Q: The target is a bacterial acyl carrier protein: MGTEILAIRVKRVISEVLGVPEYEVTDEAIFVEDLGADSLDIVELVMALEEEFDHDVPENSLADLRTVGDVVNYLTSHKDSL
The starting design is an antibody Fv: VH: QVQLQESGPGLVKPSETLSLTCTVSGGSVTEFKVLWGWIRQPPGKGLEWIGSIINAETTYYNPSLKSRVTISVDTSKNQFSLKMNSMTAADTAVYYCARLRVLPSSLVPGGVTIAVDYWGQGTLVTVSS VL: QSALTQPPSVSGAPGQRVAISCTGSSANSLSGKDVHWYQQLPRTAPKLLIYGNTKRPSGVPDRFSGSQSGTSASLVITGLQPEDEADYFCQSFERRRTRVVFGTGTKVTVL

A model of the two together, with the target as the first chain:
């Protein structure tokens, strides 16, 4: 799966779950500070990404996933399991 | 196995503040995908959700009670607590602490639902002058 | 005030089938929402009986089943046993308001 297609899919899921327009979902956007996610939103987002990509996100990886770009990079590095 | 135990006074005077604590064993109050909450049941009546806390930081409250309810977490003791101000006779009930699990919706792809998967044994709180 | 509506009581003889309905209102529609069910035996805390409309936690007998048909949900008990005499509550979750909503409760009596 190409990195550009993966990034488009990730950003669409984030837009749908958080209810923000796709143009606000930039690589630099911070889920909490920029996109307004609270703790339940983060859980919902993680569960939606796990379902979309059929990939479990380990709890210990969550601290490293602060921005949209962090999620795209994480999923790109796990491309073989996608 | 998760176990929940309520503690606190069984009798509260009108206008005073109820303070209850729930001790959690077999799990962590900071567990991902879990909320910790309070639910009450007046004698012979139905269940009413009071509120819940997730990640020791974000709280959600029943709008009818929000003005007088505070839920908090003490992570060092693995406990969460309920504080309810301005108690009246109408607040007499069994109070349950509870674990609420975030689950995938079976109806809406990508959606979530919440169910209560563990209940404390309940503590009767009577408001009497 | 947006509690889900349940019949106050239902009854059946041992071995029979009983069904409990759970309906929303215009303010709290069940359309697109999962429904969960709890059993409360006399003088005990509730316990999770059915979740996600149809799923049984480990240890719940298969004579308990749930379904959902748009604006209404149902809990069915087949092969009714004396130990099934209890109160039963449905519950939904309103994501937009982040609110847990219980039904009014149904007492099941075994004749």
């Amino acid at each position: 799966m190409g990195t550009e297609i993966l990034a488009i899919r990730v950003k669409r899921v984030i837009s749908e779950v958080l209810g923000v327009p796709e143009y606000e979902v930039t690589d630099e956007a911070i889920f909490v500070e920029d996109l307004g996610a609270d703790s339940l939103d983060i859980v919902e987002l993680v569960m939606a990404l796990e379902e979309e990509f059929d990939h479990d996100v380990p709890e210990n990886s969550l601290a490293d996933l602060r921005t949209v770009g962090d999620v795209v990079n994480y999923l790109t590095s796990h491309k073989d399991s996608l | 196995q998760v176990q929940l135990q309520e503690s606190g006074p069984g009798l509260v005077k009108p206008s005073e503040t109820l303070s209850l604590t729930c001790t959690v064993s077999g799990g962590s109050v900071t567990e991902f995908k879990v909320l910790w909450g309070w639910i009450r049941q007046p004698p012979g009546k139905g269940l009413e959700w009071i509120g819940s806390i997730i990640n020791a930081e974000t709280t959600y409250y029943n709008p009818s009670l929000k003005s007088r309810v505070t839920i908090s977490v003490d992570t060092s003791k693995n406990q969460f607590s309920l504080k309810m101000n301005s108690m009246t006779a109408a607040d007499t009930a069994v109070y349950y602490c509870a674990r609420l699990r975030v689950l995938p919706s079976s109806l809406v792809p990508g959606g979530v639902t919440i169910a209560v998967d563990y209940w404390g044994q309940g503590t009767l709180v009577t408001v009497s002058s | 005030q947006s509690a889900l509506t349940q019949p106050p009581s239902v009854s059946g003889a041992p071995g029979q089938r009983v069904a409990i309905s759970c309906t929303g209102s215009s303010a709290n529609s069940l359309s697109g929402k999962d429904v969960h069910w709890y059993q409360q035996l006399p003088r005990t805390a509730p316990k999770l009986l059915i979740y996600g409309n149809t799923k049984r936690p480990s240890g719940v007998p298969d004579r308990f089943s749930g379904s959902q048909s748009g604006t209404s949900a149902s809990l069915v008990i087949t092969g009714l046993q004396p130990e099934d005499e209890a109160d039963y509550f449905c519950q939904s979750f309103e994501r937009r308001r982040t609110r847990v909503v219980f039904g009014t409760g149904t007492k099941v009596t075994v004749l």
How does it sit on the target?

A: All structures and binding effects here are computational predictions, with no experimental measurements behind them. Numbering runs sequentially along each chain. Antibody residues carry VH or VL, and unprefixed residues are the target's.

The Fv covers a helix running from S39 into the low fifties, where hydrophobic side chains lie among acidic ones. In CDR-H1, VH F32 packs against V43, V46, E59 and L62, while VH K33 lies across V43 and M47 and forms a salt bridge with E50.

CDR-H2 meets the start of the helix and the loop residue D38. VH I54 rests on S39 and L40, VH T58 touches D38 and hydrogen-bonds to S39, and VH Y60 hydrogen-bonds to D38 and leans on L40.

In CDR-H3, VH V102, VH P104 and VH V112 surround M47, with VH V102 also reaching V43 and VH V112 reaching E44. From CDR-L3, VL R95 lies against L40 and forms salt bridges with D41 and E44.

Q: Do VH N55L and VH V102A make the predicted association less stable?

A: No, predicted stability is about the same. VH 55, in CDR-H2, only grazes S39 as either residue. Alanine at VH 102 barely reaches V43 and M47, where valine packs against both. That packing may matter little, or the two changes may offset each other. The starting design remains the best so far.

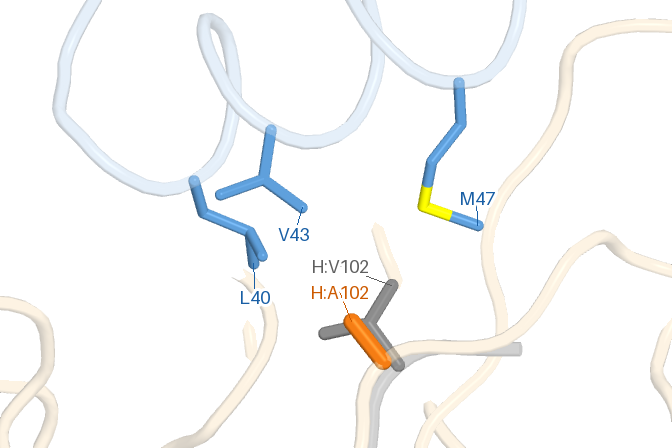
VH V102A beside target L40, V43 and M47, with the old side chain gray, the new one orange and the target's residues blue. In every panel, a dashed line is a polar contact in that particular model; the description keeps to bonds found in a majority of the models.

Q: Does VH K33P leave predicted binding intact?

A: No, it impairs binding in the model. Proline touches V43 and E59 but gives up lysine's contact with M47 and its salt bridge to E50. VH F32 also loses V46 and VH I54 loses L40, although VH N55 gains a hydrogen bond to S39. Both the missing charge and proline's constraint on the backbone could contribute. The change is dropped.

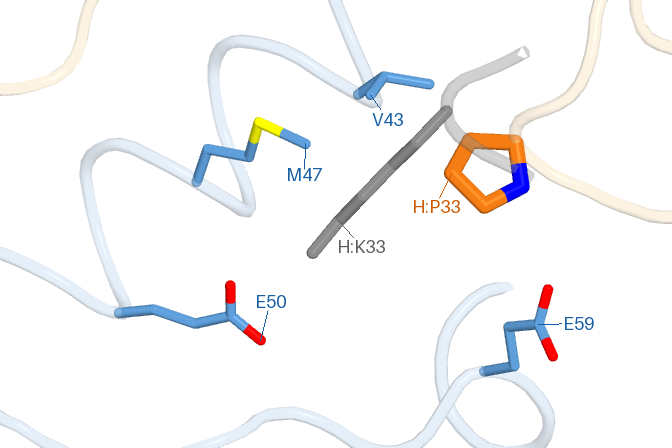
VH K33P with target V43, M47, E50 and E59.

Q: If VH N55G and VH T58Y were made, would predicted binding suffer?

A: Yes, it is expected to suffer. Glycine loses the faint touch on S39. Tyrosine packs against S39 but lacks threonine's hydrogen bond to it and its contact with D38. Elsewhere, VH I54 comes off L40 and VH V102 off M47, while VH I114 picks up L40. The ring may be too large for this spot, but the blame cannot be divided, and neither change stays.

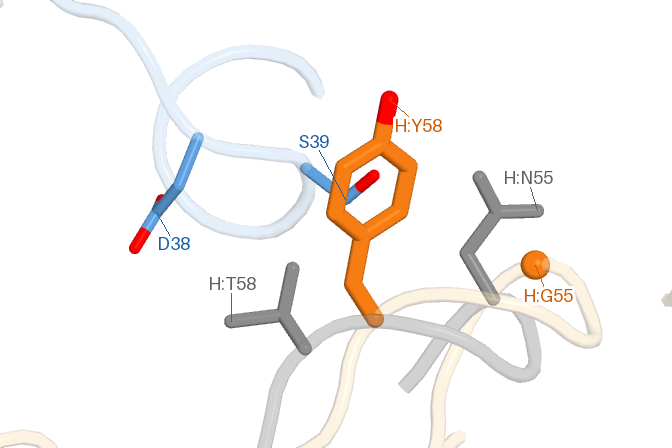
VH T58Y and VH N55G near target D38 and S39.

Q: Evaluate VH F32M with VH V102M: a better, worse or equivalent predicted binder?

A: A far worse binder, by prediction. Methionine at VH 32 keeps E59 and L62 and adds a backbone hydrogen bond to E59, but loses V43 and V46. Methionine at VH 102 keeps its neighbours and extends to L40, which VL T98 now touches and VH I54 no longer does. A flexible chain plausibly covers the two target valines less well than a broad ring, though crowding from VH 102 could also matter. Both changes are discarded.

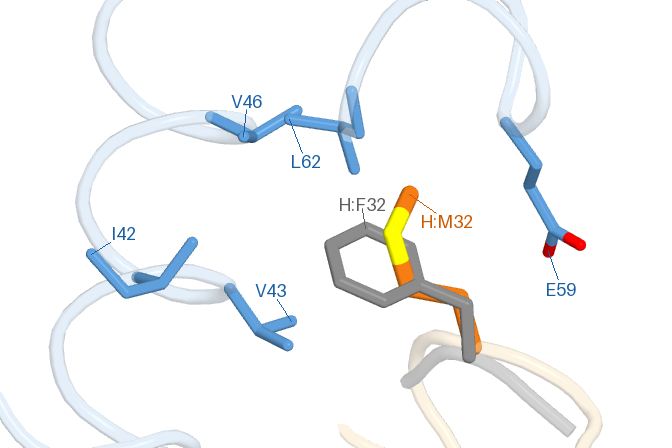
VH F32M among target I42, V43, V46, E59 and L62.

Q: Do VH Y60L and VL F93M make the modelled association less stable?

A: Yes, it is predicted to be far less stable, and no reliable pose emerges, so the new contacts are unknown. Leucine has no hydroxyl to replace tyrosine's hydrogen bond to D38. VL F93, in CDR-L3, only brushes L40 in the starting design, though its ring might support nearby loops. Either loss could be responsible, and the pair is dropped.

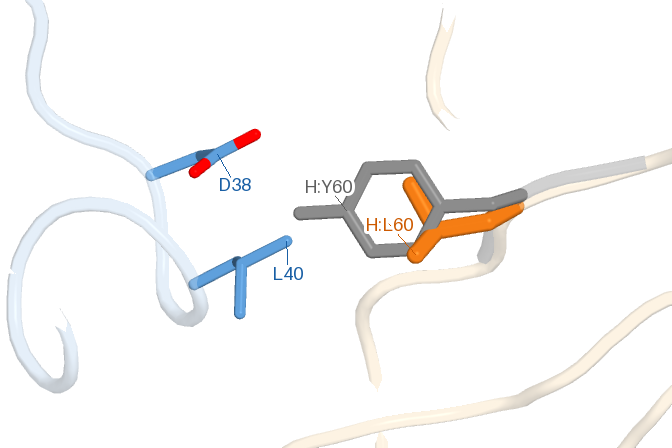
VH Y60L laid onto the earlier design's pose, with target D38 and L40.

Q: Do VH T58Y and VH V102W leave predicted binding intact?

A: No, they severely impair it, and the model cannot place the antibody with confidence. Two compact residues, one bonded to S39 and one fitted against V43 and M47, become large aromatics. Crowding is a reasonable guess, but there is no dependable structure to confirm it. Neither is kept.

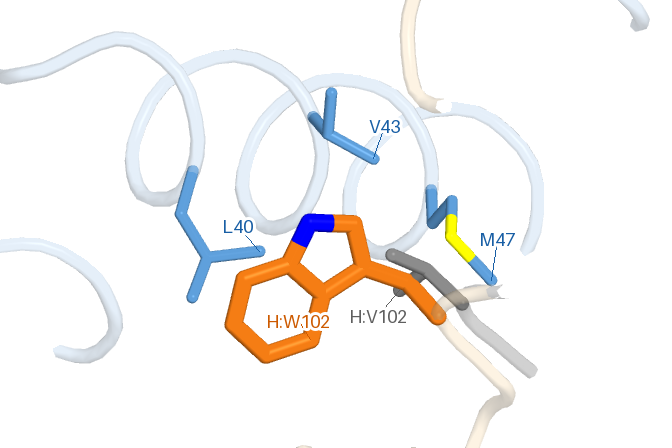
VH V102W laid onto the earlier design's pose, with target L40, V43 and M47.

Q: If VH K33R and VL R95P were made, would computed binding suffer?

A: Yes, it is predicted to weaken. Arginine at VH 33 preserves the E50 salt bridge and the V43 contact but loses M47. Proline at VL 95 makes no lasting contact, giving up L40 and the salt bridges to D41 and E44. Removing a positive charge from those acids looks the likelier cause, though it is not tested alone. The starting design still leads.

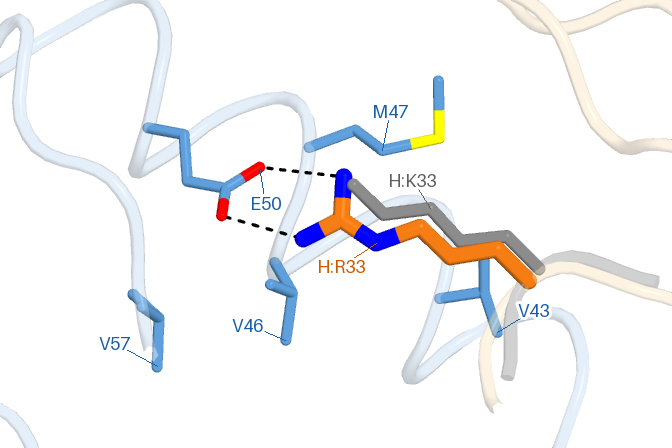
VH K33R with target V43, V46, M47, E50 and V57.

Q: Evaluate VH T58V on its own: better, worse or equivalent in the model?

A: A worse predicted binder. Valine is nearly threonine's shape, with a methyl in place of the hydroxyl. It touches S39 but cannot hydrogen-bond through its side chain, and the D38 contact goes too. Since size hardly differs, this suggests that the position needs a polar group. Threonine stays.

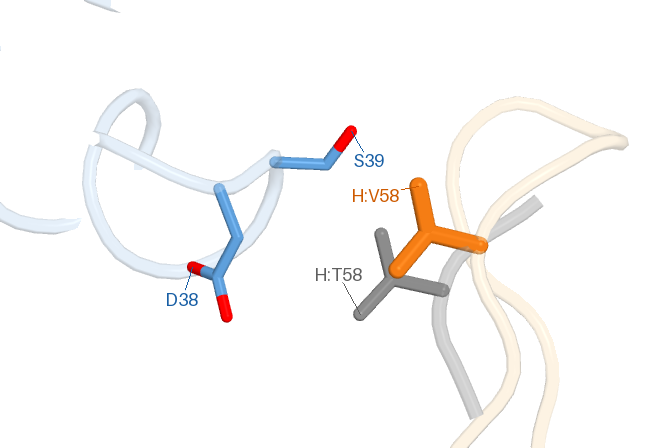
VH T58V beside target D38 and S39.

Q: Does VH P109L make the predicted association less stable?

A: No, computed stability is about the same. This CDR-H3 proline has no steady contact with the target, and leucine only skims E51. A hydrophobic side chain presumably has little to offer that carboxylate. The change is not carried forward.

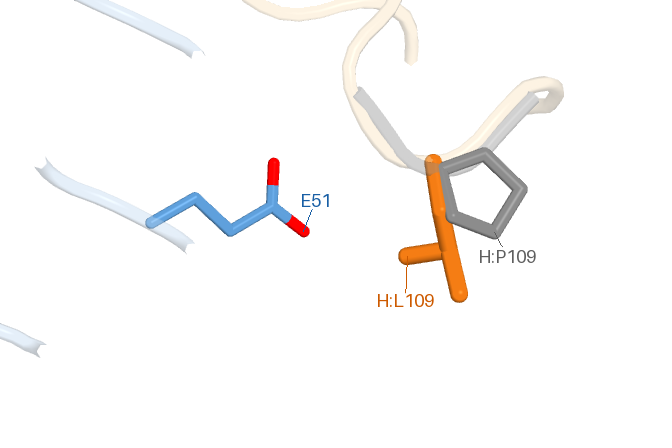
VH P109L near target E51.

Q: Do VH N55L and VH T58N leave predicted binding intact?

A: Yes, and they improve it in the model. Leucine at VH 55 still only grazes S39. Asparagine at VH 58 gives up the D38 contact but packs against S39 and hydrogen-bonds to both its side chain and its backbone. An amide suits the exposed polar groups at the start of a helix, which makes it a plausible source of the gain, although it is not tried alone. With both changes, this becomes the best design so far.

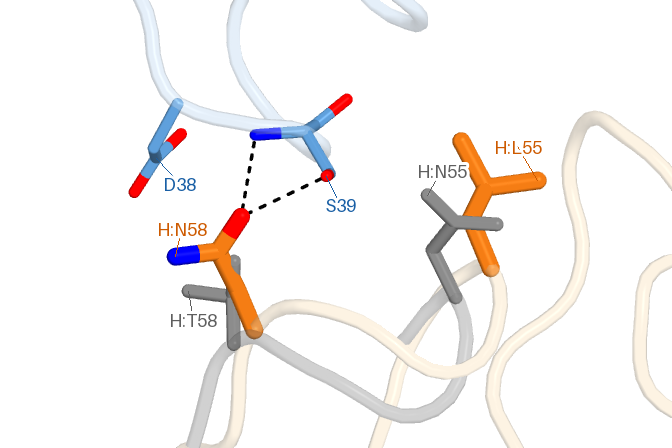
VH T58N and VH N55L near target D38 and S39.

Q: If VH I54W were made in that design, would predicted binding suffer?

A: Yes, it is expected to suffer badly, with no trustworthy pose. Isoleucine fits against S39 and L40, and tryptophan's rigid double ring probably needs more room than that site offers. Isoleucine is retained.

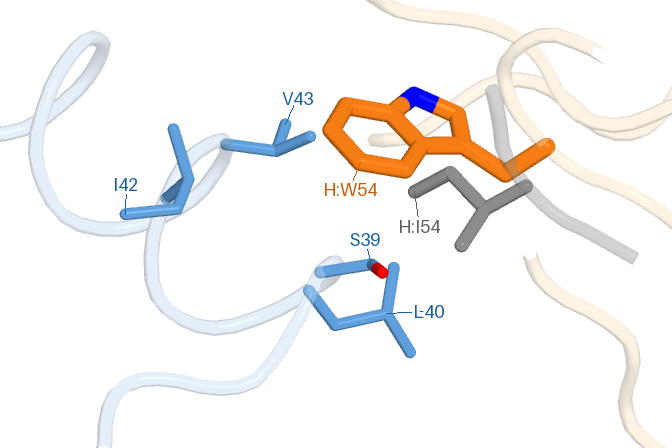
VH I54W with target S39, L40, I42 and V43.

Q: Evaluate VH P109R: a better, worse or equivalent predicted binder?

A: A better binder, by prediction. Arginine barely reaches E51, where proline has no steady contact, and elsewhere VH N58 gains a contact with D38. These small shifts hardly explain the result. Since leucine here makes no clear difference, longer-range attraction between the positive charge and the acidic surface is a reasonable inference. The change joins the best design so far.

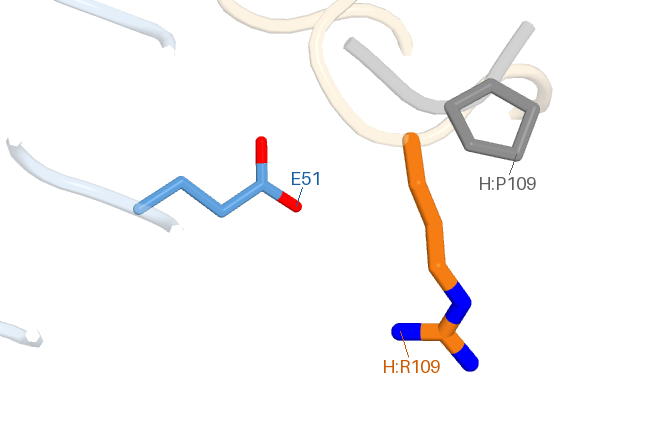
VH P109R near target E51.

Q: Do VH G110Y and VL S31G make the modelled association less stable?

A: No, it is predicted to become more stable. Glycine at VH 110, in CDR-H3, offers only a backbone hydrogen bond to E51. Tyrosine keeps that, packs against V13, E16, V17, A48, E51 and E52, and hydrogen-bonds to E52. Its ring can cover the nonpolar patch between two helices while its hydroxyl meets the acidic rim. Next door, VH R109 now forms a salt bridge with E16.

VL 31, in CDR-L1, has no steady contact either way. The contacts therefore point to the tyrosine, though the changes are not separated. Both are carried forward.

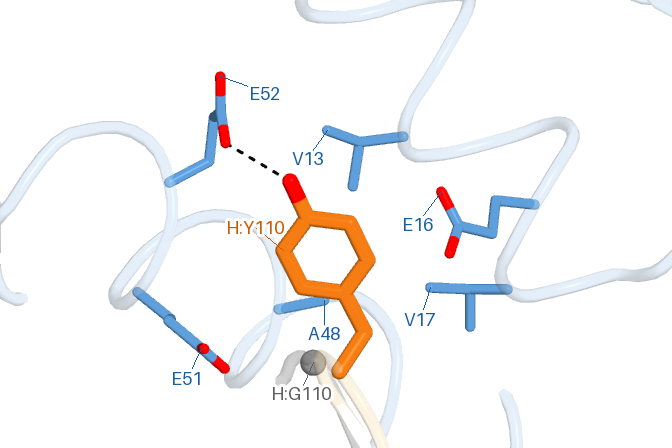
VH G110Y among target V13, E16, V17, A48, E51 and E52.

Q: Do VH Y60H and VH V112W leave predicted binding intact?

A: No, they greatly impair it in the model. Histidine loses the hydrogen bond to D38 and barely meets L40. Tryptophan hydrogen-bonds to E44 and packs against it and L40, but leaves M47. VL R95 loses L40 and its D41 salt bridge, and VH N58 no longer packs against S39. New contacts from VH F32 to I42 and VH L55 to S39 do not make up for this. The bulky ring may displace VL R95 while the shorter histidine falls short of D38. Both changes are dropped.

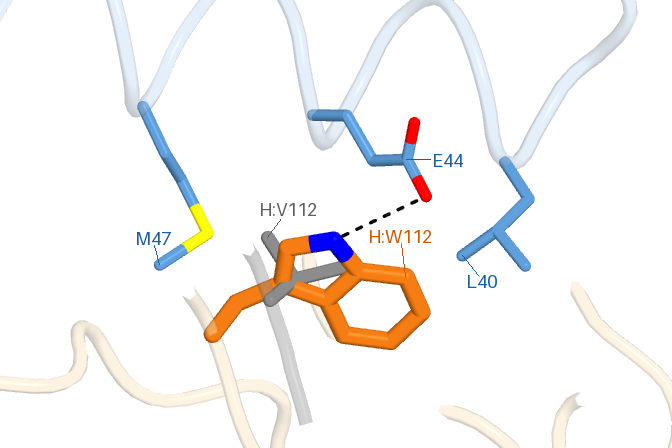
VH V112W with target L40, E44 and M47.

Q: If VH N58T and VL G31I were made, would predicted binding suffer?

A: No, it is expected to hold steady. The restored threonine packs less against S39, but keeps the D38 contact and now hydrogen-bonds to both the side chain and backbone of S39, as asparagine does. Either small polar residue seems to serve in this setting. Isoleucine at VL 31 stays clear of the target, like glycine. The best design so far is unchanged.

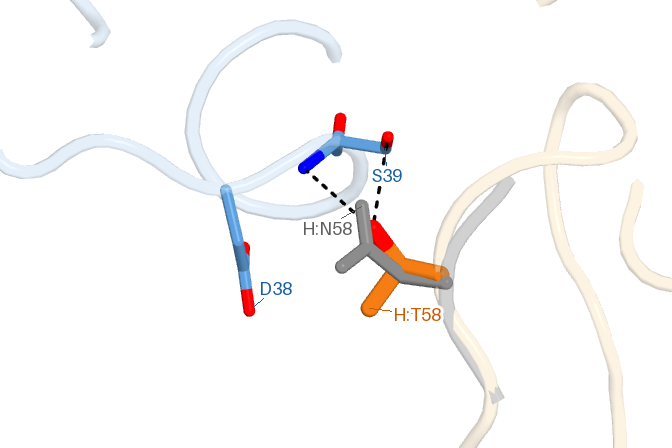
VH N58T beside target D38 and S39.

Q: Which design comes out best overall?

A: The one carrying VH N55L, VH T58N, VH P109R, VH G110Y and VL S31G: VH: QVQLQESGPGLVKPSETLSLTCTVSGGSVTEFKVLWGWIRQPPGKGLEWIGSIILAENTYYNPSLKSRVTISVDTSKNQFSLKMNSMTAADTAVYYCARLRVLPSSLVRYGVTIAVDYWGQGTLVTVSS VL: QSALTQPPSVSGAPGQRVAISCTGSSANSLGGKDVHWYQQLPRTAPKLLIYGNTKRPSGVPDRFSGSQSGTSASLVITGLQPEDEADYFCQSFERRRTRVVFGTGTKVTVL
It is predicted to bind far better than the starting design, and its interface is modelled with confidence. VH E57 also hydrogen-bonds to S39 in this complex.

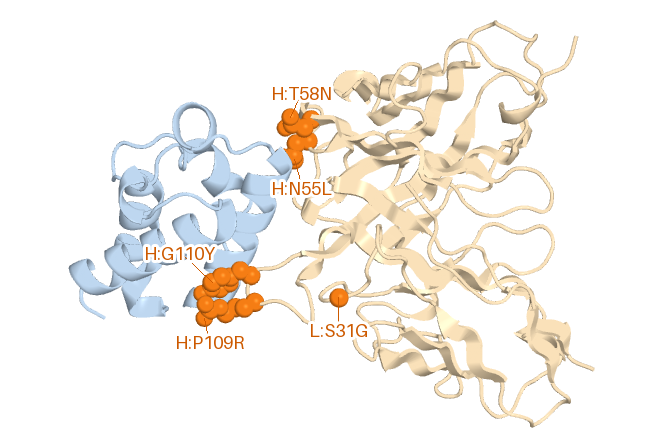
The final complex, with the target pale blue, the binder pale orange and the side chains that differ from the start as orange spheres.

Q: What does this target want from a binder?

A: The predictions favor hydrophobic cover over L40, V43, V46 and M47, from an aromatic ring at VH 32 and compact side chains at VH 54, VH 102 and VH 112. At D38 and S39 they favor hydrogen bonding, with tyrosine at VH 60 and asparagine or threonine at VH 58. They favor positive charge facing the acids: VH K33 at E50, VL R95 at D41 and E44, and VH R109 at E16. Tyrosine at VH 110 appears to extend the interface usefully toward V13, V17 and A48, while VH 55 and VL 31 seem tolerant.

They disfavor tryptophan at VH 54, valine at VH 58 and proline at VH 33. Less certainly, because these come in pairs, they disfavor bulky replacements at VH 58, VH 102 and VH 112, and the loss of VH F32, VH Y60 or VL R95.